The target surface covered here is made of two neighbouring parts of an MFS transporter sequence from Pseudomonadota. One is a largely nonpolar stretch near the start of the chain, with a short helix and a proline-rich loop. The other is a pair of helical segments joined by a short turn, where nonpolar and polar side chains mix.

Target sequence: PFPLRMGALHDVTQAPFEDLLVRDPPAPGAGPVAVELSYRIRSEEAEKFLAAVTLLKAPRQRDGATFWRIYRDLGDPSRYLERFIVTSWADYLHQRSRATLADQALEAQLREHLVTGEAPTTQHYIAER

Starting binder, an 87-residue minibinder: DDDDDDDEEDKRLYYIVYILFQIAFFYLDELKQDFVNFLKKAKEGGGSEEDRAIAEEYQAEIQFFKNLLDFLLPLMEKIEEIRRERQ

Here is the predicted structure of the unmutated complex.
């Protein structure tokens, strides 16, 4: 049972592990943290993508995100940026641990609108002042 | 001296626990995705007794890793608290 389920996991598209693992993690209480997810979207999918990504706002806010917004890149109209602020590094890590299956299903639907083979990328920034 | 060695060891411990947290999170994330896909297929097939048993196994494994993450995060916080108190 366990090995068979692990095999099936390889068939699901996910953000690369490298994006999830920051090189220099701050102390748990450090913050605020800006989280930026970049998406490449087929032009015919833009409205469906915007509807789908907006459904992720509530889960992000449940876990402490503020200033949530989706932006279109004016220099590359195929790209969109989801950006939000979390008060501390610990709050951000808690967001990751509290995701429900319903949240995961929303993430899966969102990925249906991405350019094939173009997984979202994630960047993390810590406030210095 | 001994305080510098202890602080360096605690920094390494923090990083190790952080890596374990991210590995557990990554596995949990992939497991949830697999379960979502499994549930879609089971719903299309009418939902057999075998499907229910498999779903229960997914749920147990997911809960185990959620509990692991809920343990590792306070552990990271405790390590940093110890380092601060050494000041």
């Amino acid at each position: 049972p366990f090995p068979l389920r692990m095999g099936a996991l390889h068939d699901v598209t996910q953000a690369p592990f490298e994006d999830l693992l920051v090189r220099d993690p701050p102390a748990p209480g450090a913050g605020p943290v800006a989280v930026e997810l970049s998406y490449r979207i087929r032009s015919e999918e833009a409205e469906k993508f915007l509807a789908a990504v907006t459904l992720l706002k509530a889960p992000r806010q449940r876990d402490g995100a503020t200033f949530w917004r989706i932006y279109r890149d004016l220099g590359d109209p195929s790209r969109y940026l989801e950006r939000f602020i979390v008060t501390s590094w610990a709050d951000y890590l808690h967001q990751r641990s509290r995701a429900t299956l319903a949240d995961q299903a929303l993430e899966a639907q969102l990925r249906e609108h991405l350019v094939t083979g173009e997984a979202p990328t994630t960047q993390h920034y810590i406030a210095e002042r | 001296d001994d305080d510098d060695d202890d602080d360096e060891e605690d920094k390494r411990l923090y990083y190790i626990v952080y890596i374990l947290f991210q590995i557990a999170f990554f596995y949990l994330d992939e497991l949830k995705q697999d379960f979502v896909n499994f549930l879609k297929k089971a719903k299309e097939g009418g939902g057999s007794e075998e499907d229910r048993a498999i779903a229960e196994e997914y749920q147990a494994e997911i809960q185990f890793f959620k509990n692991l993450l809920d343990f590792l995060l306070p552990l990271m916080e405790k390590i940093e608290e110890i380092r601060r108190e050494r000041q």

All structures and binding outcomes described here come from computation, not from measurement.

Binder helix 1 runs from the target's P25–P28 loop, past F17 and L20, to L101 and A105. Binder helix 2 lies along target A90 to S97 and also reaches P28. Every substitution is in the binder, and each variant is compared with its parent, the best design so far.

The first variant is D29Q, and predicted affinity increases. In helix 1, D29 hydrogen-bonds to target Q104, whereas Q29 only grazes Q104 and Q14. Elsewhere, binder F21 and Q22 gain contact with target R96, and binder V36 with target L101. The benefit may come from removing a charge or from this settling of the helix, since the glutamine itself does little. Q29 is carried forward.

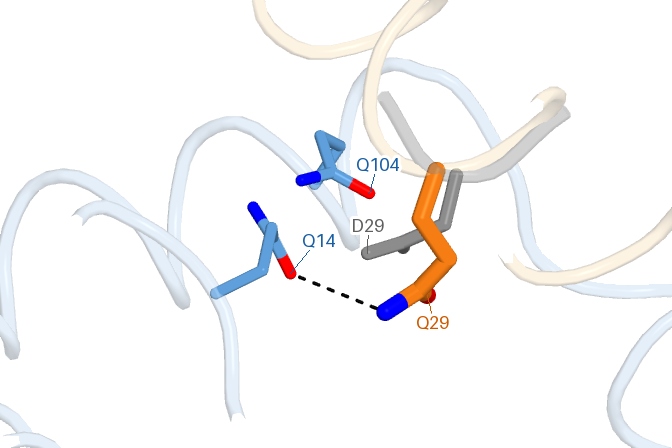
D29Q near target Q14 and Q104, with the old side chain in gray, the new one in orange and target residues in blue. Here and below, any dashes link polar atoms that lie close in one sampled model; some don't hold up in repeat predictions, and the text doesn't count them.

With Y14P, predicted binding is greatly reduced. Y14, in helix 1, rests against target P25 and P28 and hydrogen-bonds to the backbone of P26. With proline, the model cannot place the binder reliably. Proline removes the ring and its hydroxyl and also lacks the amide hydrogen a helix needs, so lost contacts and a distorted helix are both plausible causes.

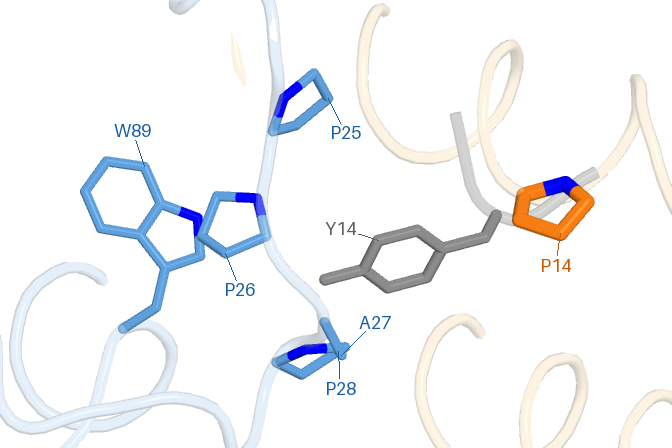
Y14P beside target P25, P26, A27, P28 and W89.

V36L/E77Y improves the modelled interface. In helix 1, L36 keeps the valine's contacts with target L101 and A105 and adds Q104. In helix 2, Y77 keeps the glutamate's contact with target P28 and adds A90. Binder Q29 gains a backbone hydrogen bond to target Q104, while binder E57 loses a salt bridge to target R5. Both new side chains offer more nonpolar surface, so either could be responsible. Both join the parent.

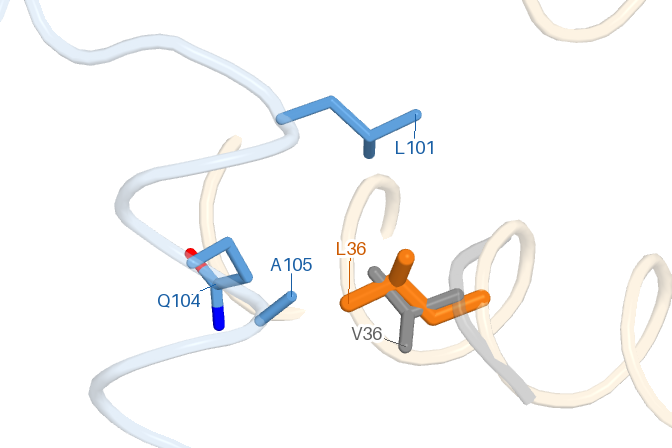
V36L with target L101, Q104 and A105.

F26A leaves predicted binding unchanged. The phenylalanine in helix 1 touches target L9, F17 and L20, while alanine reaches only F17. A large ring on a nonpolar patch looks important, yet this one appears dispensable. The parent keeps F26.

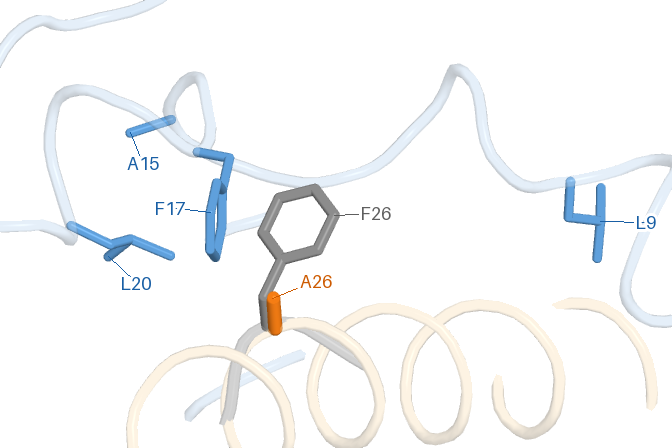
F26A with target L9, A15, F17 and L20.

The L69M variant is more likely to bind, by the model. L69 in helix 2 lies against target S97, and methionine extends that contact to R96. Its longer, flexible chain may fit better along the nonpolar stem of the arginine. Binder Q22 also gains contact with target F17, although binder Y18 loses a hydrogen bond to the backbone of target L20. M69 is retained.

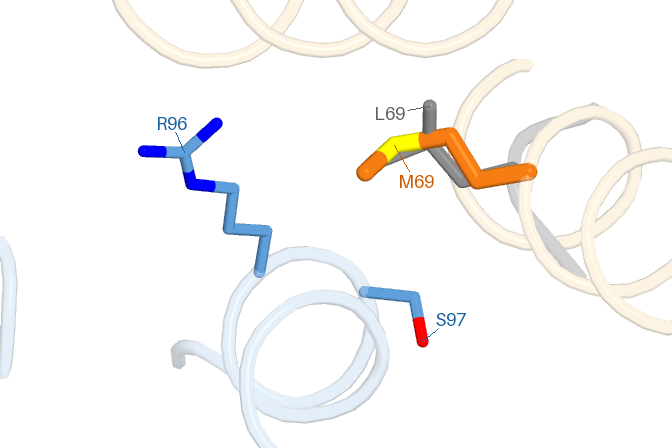
L69M next to target R96 and S97.

Predicted affinity decreases with D5E/Y15R. Both lie in helix 1, where position 5 has no lasting target contact in either form. R15 trades the tyrosine's contact with target P25 for a salt bridge to D24. Binder I23 gains target V12, but binder Q22 loses its contacts with target F17 and the L20 backbone, and binder F25 leaves L20. An exposed salt bridge may be poor compensation for these losses, though the two substitutions are not separated. Neither is kept.

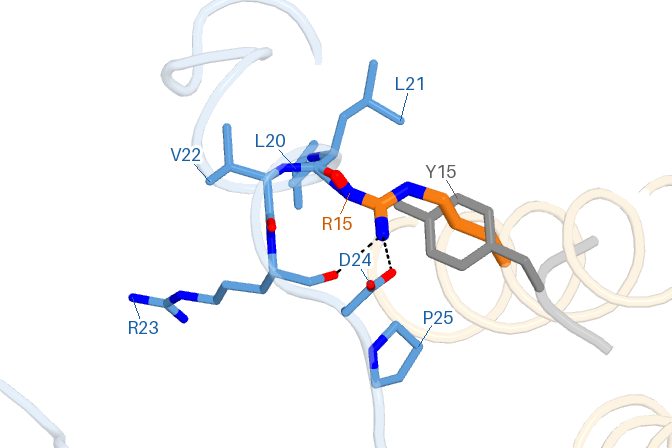
Y15R beside the target segment from L20 to P25, including D24.

F38L/L73I makes no appreciable difference to predicted binding. Position 38 in helix 1 stays off the target. In helix 2, I73 keeps the leucine's contacts with target L93 and H94 but loses A90, and binder Y18 regains its hydrogen bond to the target L20 backbone. A similar aliphatic side chain seems adequate at 73. The parent stands.

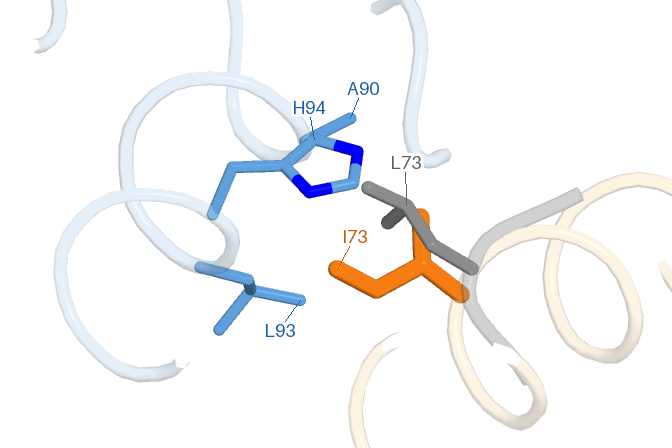
L73I with target A90, L93 and H94.

For L36F/L73N, the modelled interface deteriorates sharply. F36 keeps target A105 and reaches A108, but gives up L101 and Q104. N73 hydrogen-bonds to the backbone of target A90 and still touches H94, but leaves L93. Binder F21 and Q22 also lose their hold on target R96, and Q22 on F17. Each substitution abandons a target leucine, so both may contribute, and the pair is discarded.

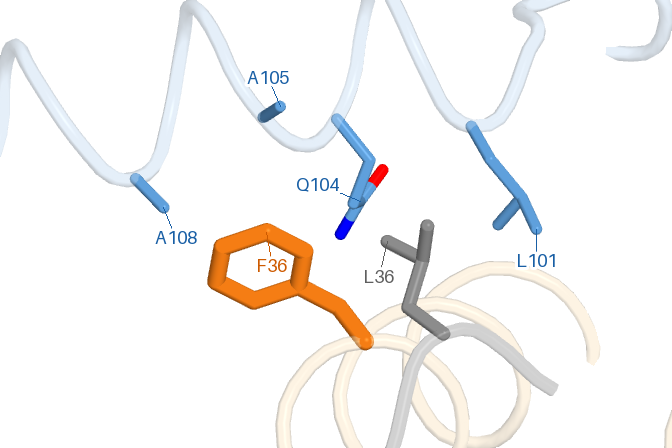
L36F with target L101, Q104, A105 and A108.

Next is L28K/K32M, in helix 1, and predicted binding is improved. L28 only brushes target R96, whereas K28 hydrogen-bonds to the backbone of R96, S97 and A99. A target helix ends here, and the free carbonyls at a helix end suit a positive amino group. M32 gives up the old lysine's hydrogen bond to the target A99 backbone and lies against A99, T100, L101 and Q104.

Some contacts fade, including those of binder Y18 with target V22 and binder F21 with target R96. The pair plausibly sorts the chemistry better, with lysine at the carbonyls and methionine beside L101, but neither can be credited alone. This variant becomes the parent.

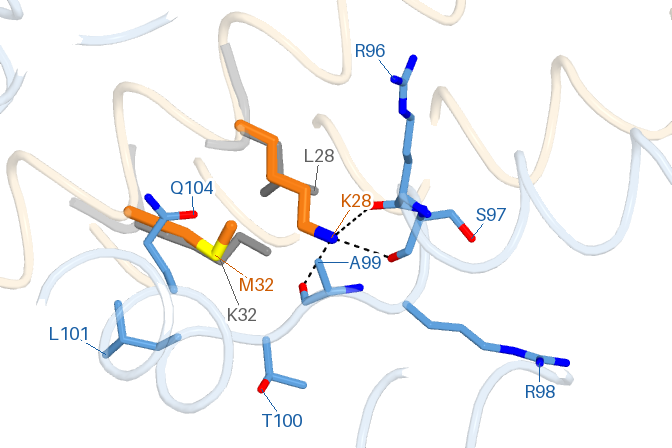
L28K and K32M along target R96 to L101 and Q104.

M32F makes the binder less likely to bind, by the model. Phenylalanine touches the same target residues as methionine, A99, T100, L101 and Q104, and binder Y18 recovers target V22, so the contacts do not explain the decline. A rigid ring may follow this turn less well than a flexible chain. M32 stays.

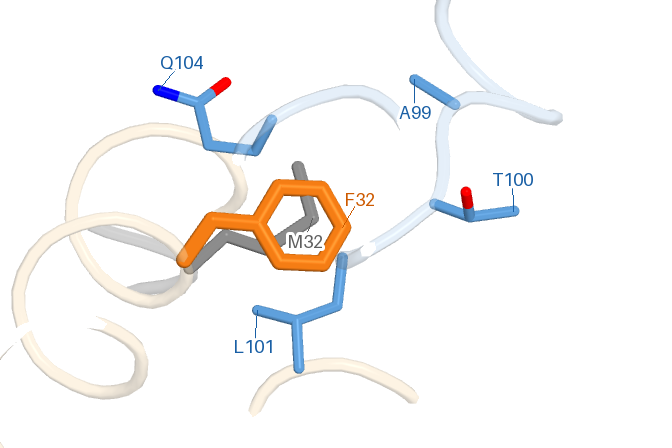
M32F against target A99, T100, L101 and Q104.

Predicted affinity holds steady with F25N/Y77E. In helix 1, N25 has only a faint hold on target L20 and R96, which the phenylalanine covers. E77 keeps target P28 and loses A90. Binder Q22 and Y18 gain target L20 and V22 respectively, while binder Q22 and K28 lose hydrogen bonds to target R96 and binder M32 leaves target A99. Neither ring appears essential. This hints that L36 mattered more in the earlier V36L/E77Y pair, without proving it. The parent is retained.

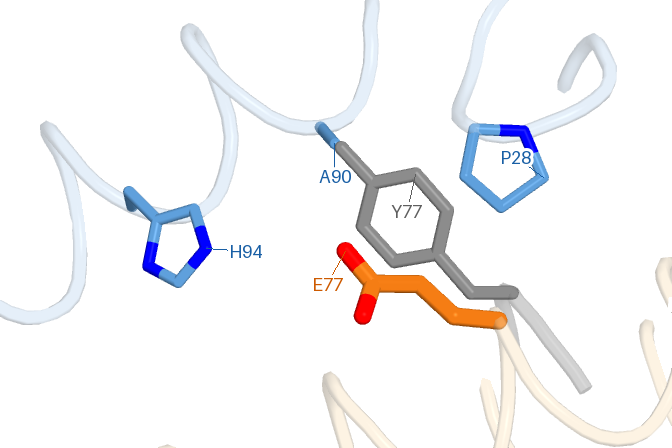
Y77E near target P28, A90 and H94.

F26Y also leaves predicted binding where it was. Tyrosine meets target F17 and L20 just as phenylalanine does, and its hydroxyl finds no steady partner. This agrees with the tolerance seen for alanine, and F26 remains.

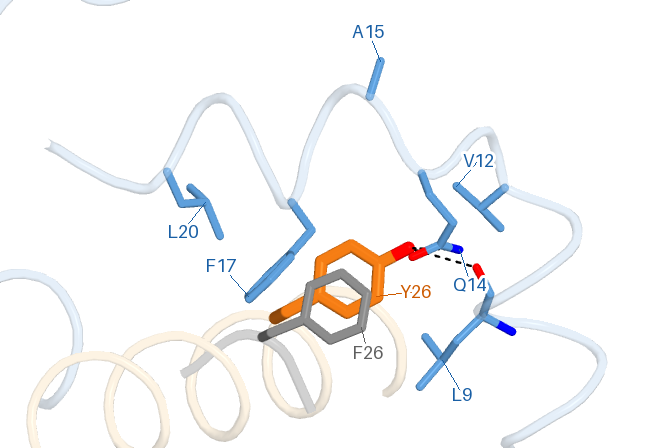
F26Y with target F17, L20 and nearby L9, V12, Q14 and A15.

When L36F is made alone, predicted affinity decreases. Leucine spans target L101, Q104 and A105, while phenylalanine holds only A105, probably because the ring is too bulky to sit in the same place. The decline is smaller than with L36F/L73N, suggesting that N73 added harm there, although the parents differ. L36 is kept.

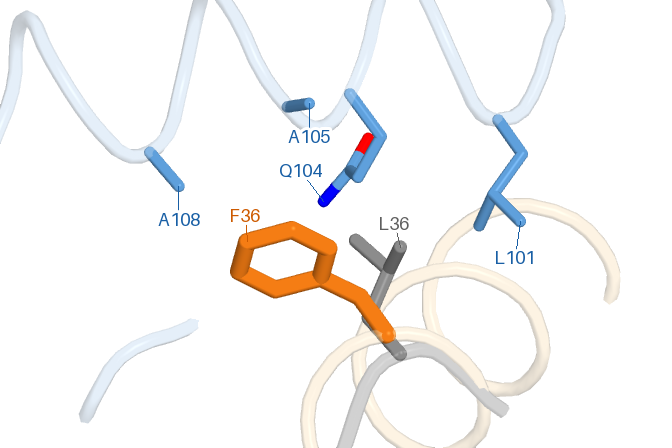
L36F beside target L101, Q104, A105 and A108.

With E57A, the model predicts no real change in binding. In this parent, neither glutamate nor alanine at this helix 2 position makes a lasting target contact, so there is little to lose. The substitution is not adopted.

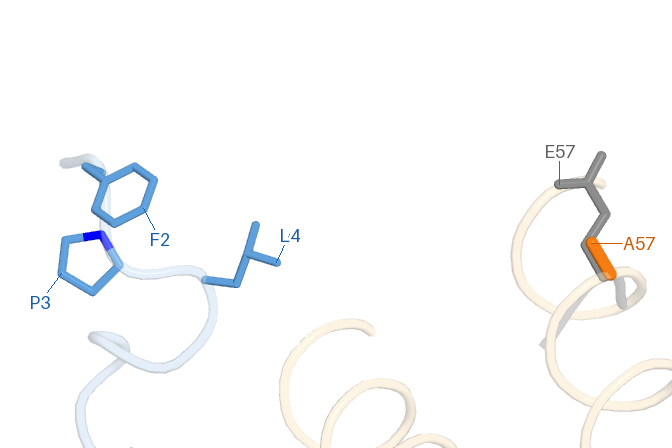
E57A near target F2, P3 and L4.

D34F gives essentially the same predicted affinity as the parent. The aspartate in helix 1 just reaches target R5, and phenylalanine rests against A8 instead. Meeting an alanine at the edge of the site probably buries too little surface to matter. D34 stays.

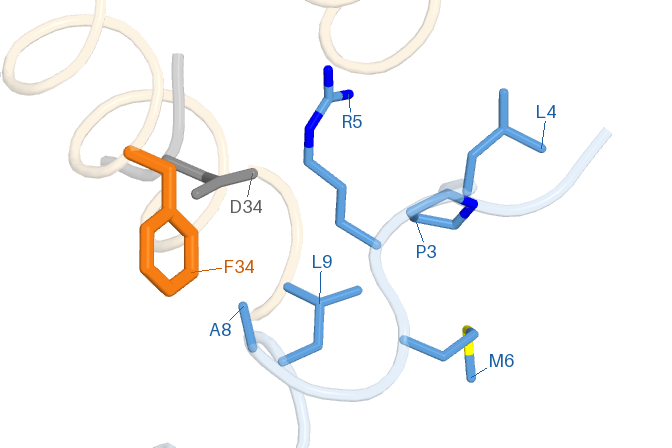
D34F near target R5, A8 and their neighbours.

Predicted binding is reduced for L36F/Y58V. F36 again leaves target L101 and Q104, touching A105 and A108. In helix 2, Y58 has no lasting target contact and V58 only skims target R5. Since L36F alone gives a similar decline on this parent, it is the likely cause. The variant is dropped.

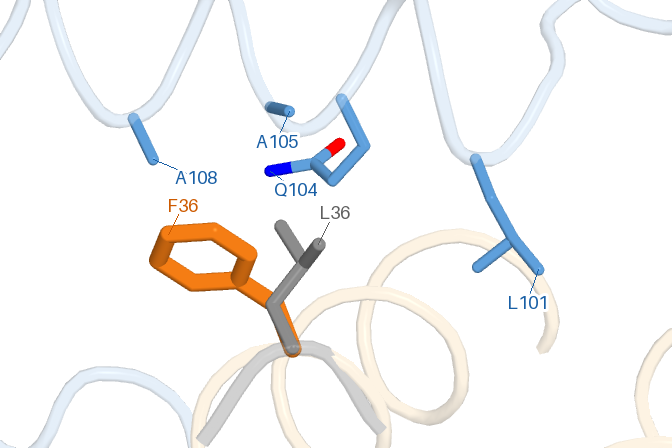
L36F among target L101, Q104, A105 and A108.

E30V has a neutral effect on predicted binding. The glutamate in helix 1 touches target L9, and valine adds A8 and V12. Binder Y18 gains target V22, while binder M32 loses target A99. Valine suits these nonpolar neighbours, but the extra contact brings no evident benefit, and the parent keeps E30.

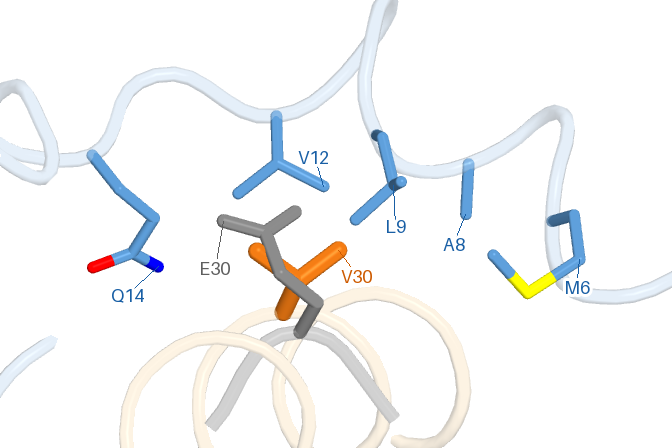
E30V with target A8, L9, V12 and their neighbours.

For Y15N/F26R, predicted affinity is about the same. N15 preserves contact with target P25, unlike the earlier arginine. R26 still lies against target F17 and L20, presumably through its aliphatic stem, and hydrogen-bonds to the backbone of A15. Binder K11 gains a salt bridge to target D24, and binder Y18 gains target V22. Neither position seems to require an aromatic ring, and the parent is unchanged.

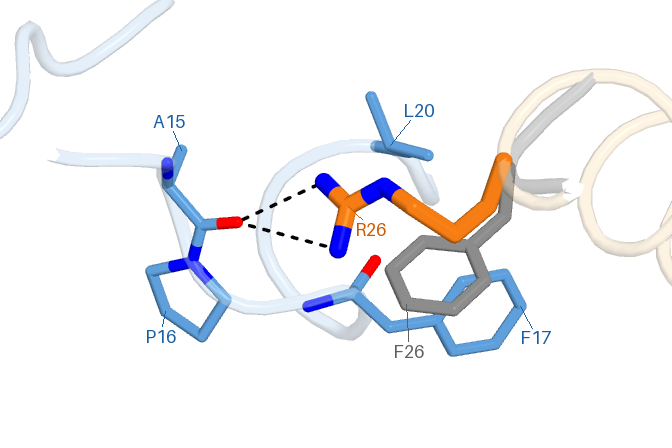
F26R with target A15, P16, F17 and L20.

E61N leaves the modelled interface neither better nor worse. In helix 2, a glancing contact of glutamate with target L4 gives way to asparagine against P3. This margin of the site again seems to matter little, and E61 stays.

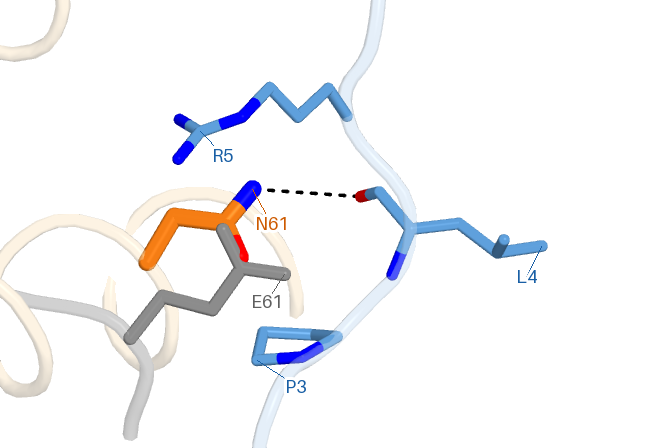
E61N near target P3, L4 and R5.

The best design overall is the parent established by L28K/K32M, which carries L28K/D29Q/K32M/V36L/L69M/E77Y. Its predicted binding is greatly improved over the start, and its interface is modelled with confidence.

Final binder sequence: DDDDDDDEEDKRLYYIVYILFQIAFFYKQELMQDFLNFLKKAKEGGGSEEDRAIAEEYQAEIQFFKNLMDFLLPLMYKIEEIRRERQ

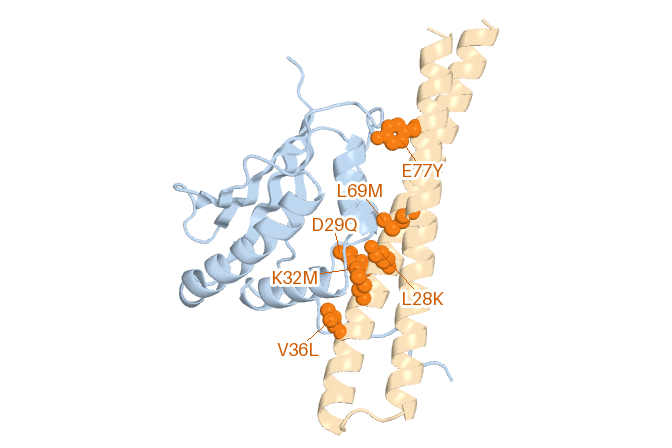
The final complex, with the target in pale blue, the binder in pale orange and side chains that differ from the start as orange spheres.

For this target, the predictions favor a close fit along R96 to A105. They prefer methionine at binder 69 beside target R96 and S97, and lysine at binder 28 facing the target backbone, paired with methionine at 32 across the turn. At binder 36 they favor leucine, reaching target L101, Q104 and A105, and at 29 glutamine over aspartate.

The rest of the modelled interface rests on binder Y14 at the target's proline-rich loop and on leucine or isoleucine at binder 73 against target L93 and H94. Binder Y18, F21 and Q22 also make contacts, but their importance is untested. Binder position 26 accepts small, aromatic and charged side chains, the rings at 25 and 77 appear replaceable, and changes at 30, 34, 57 and 61 bring no predicted gain.

The predictions argue against proline at binder 14 and phenylalanine at 32 or 36, and, less certainly because they occur only in pairs, against arginine at 15 and asparagine at 73. Throughout, they favor a side chain whose shape suits its place over one that simply adds bulk or contacts.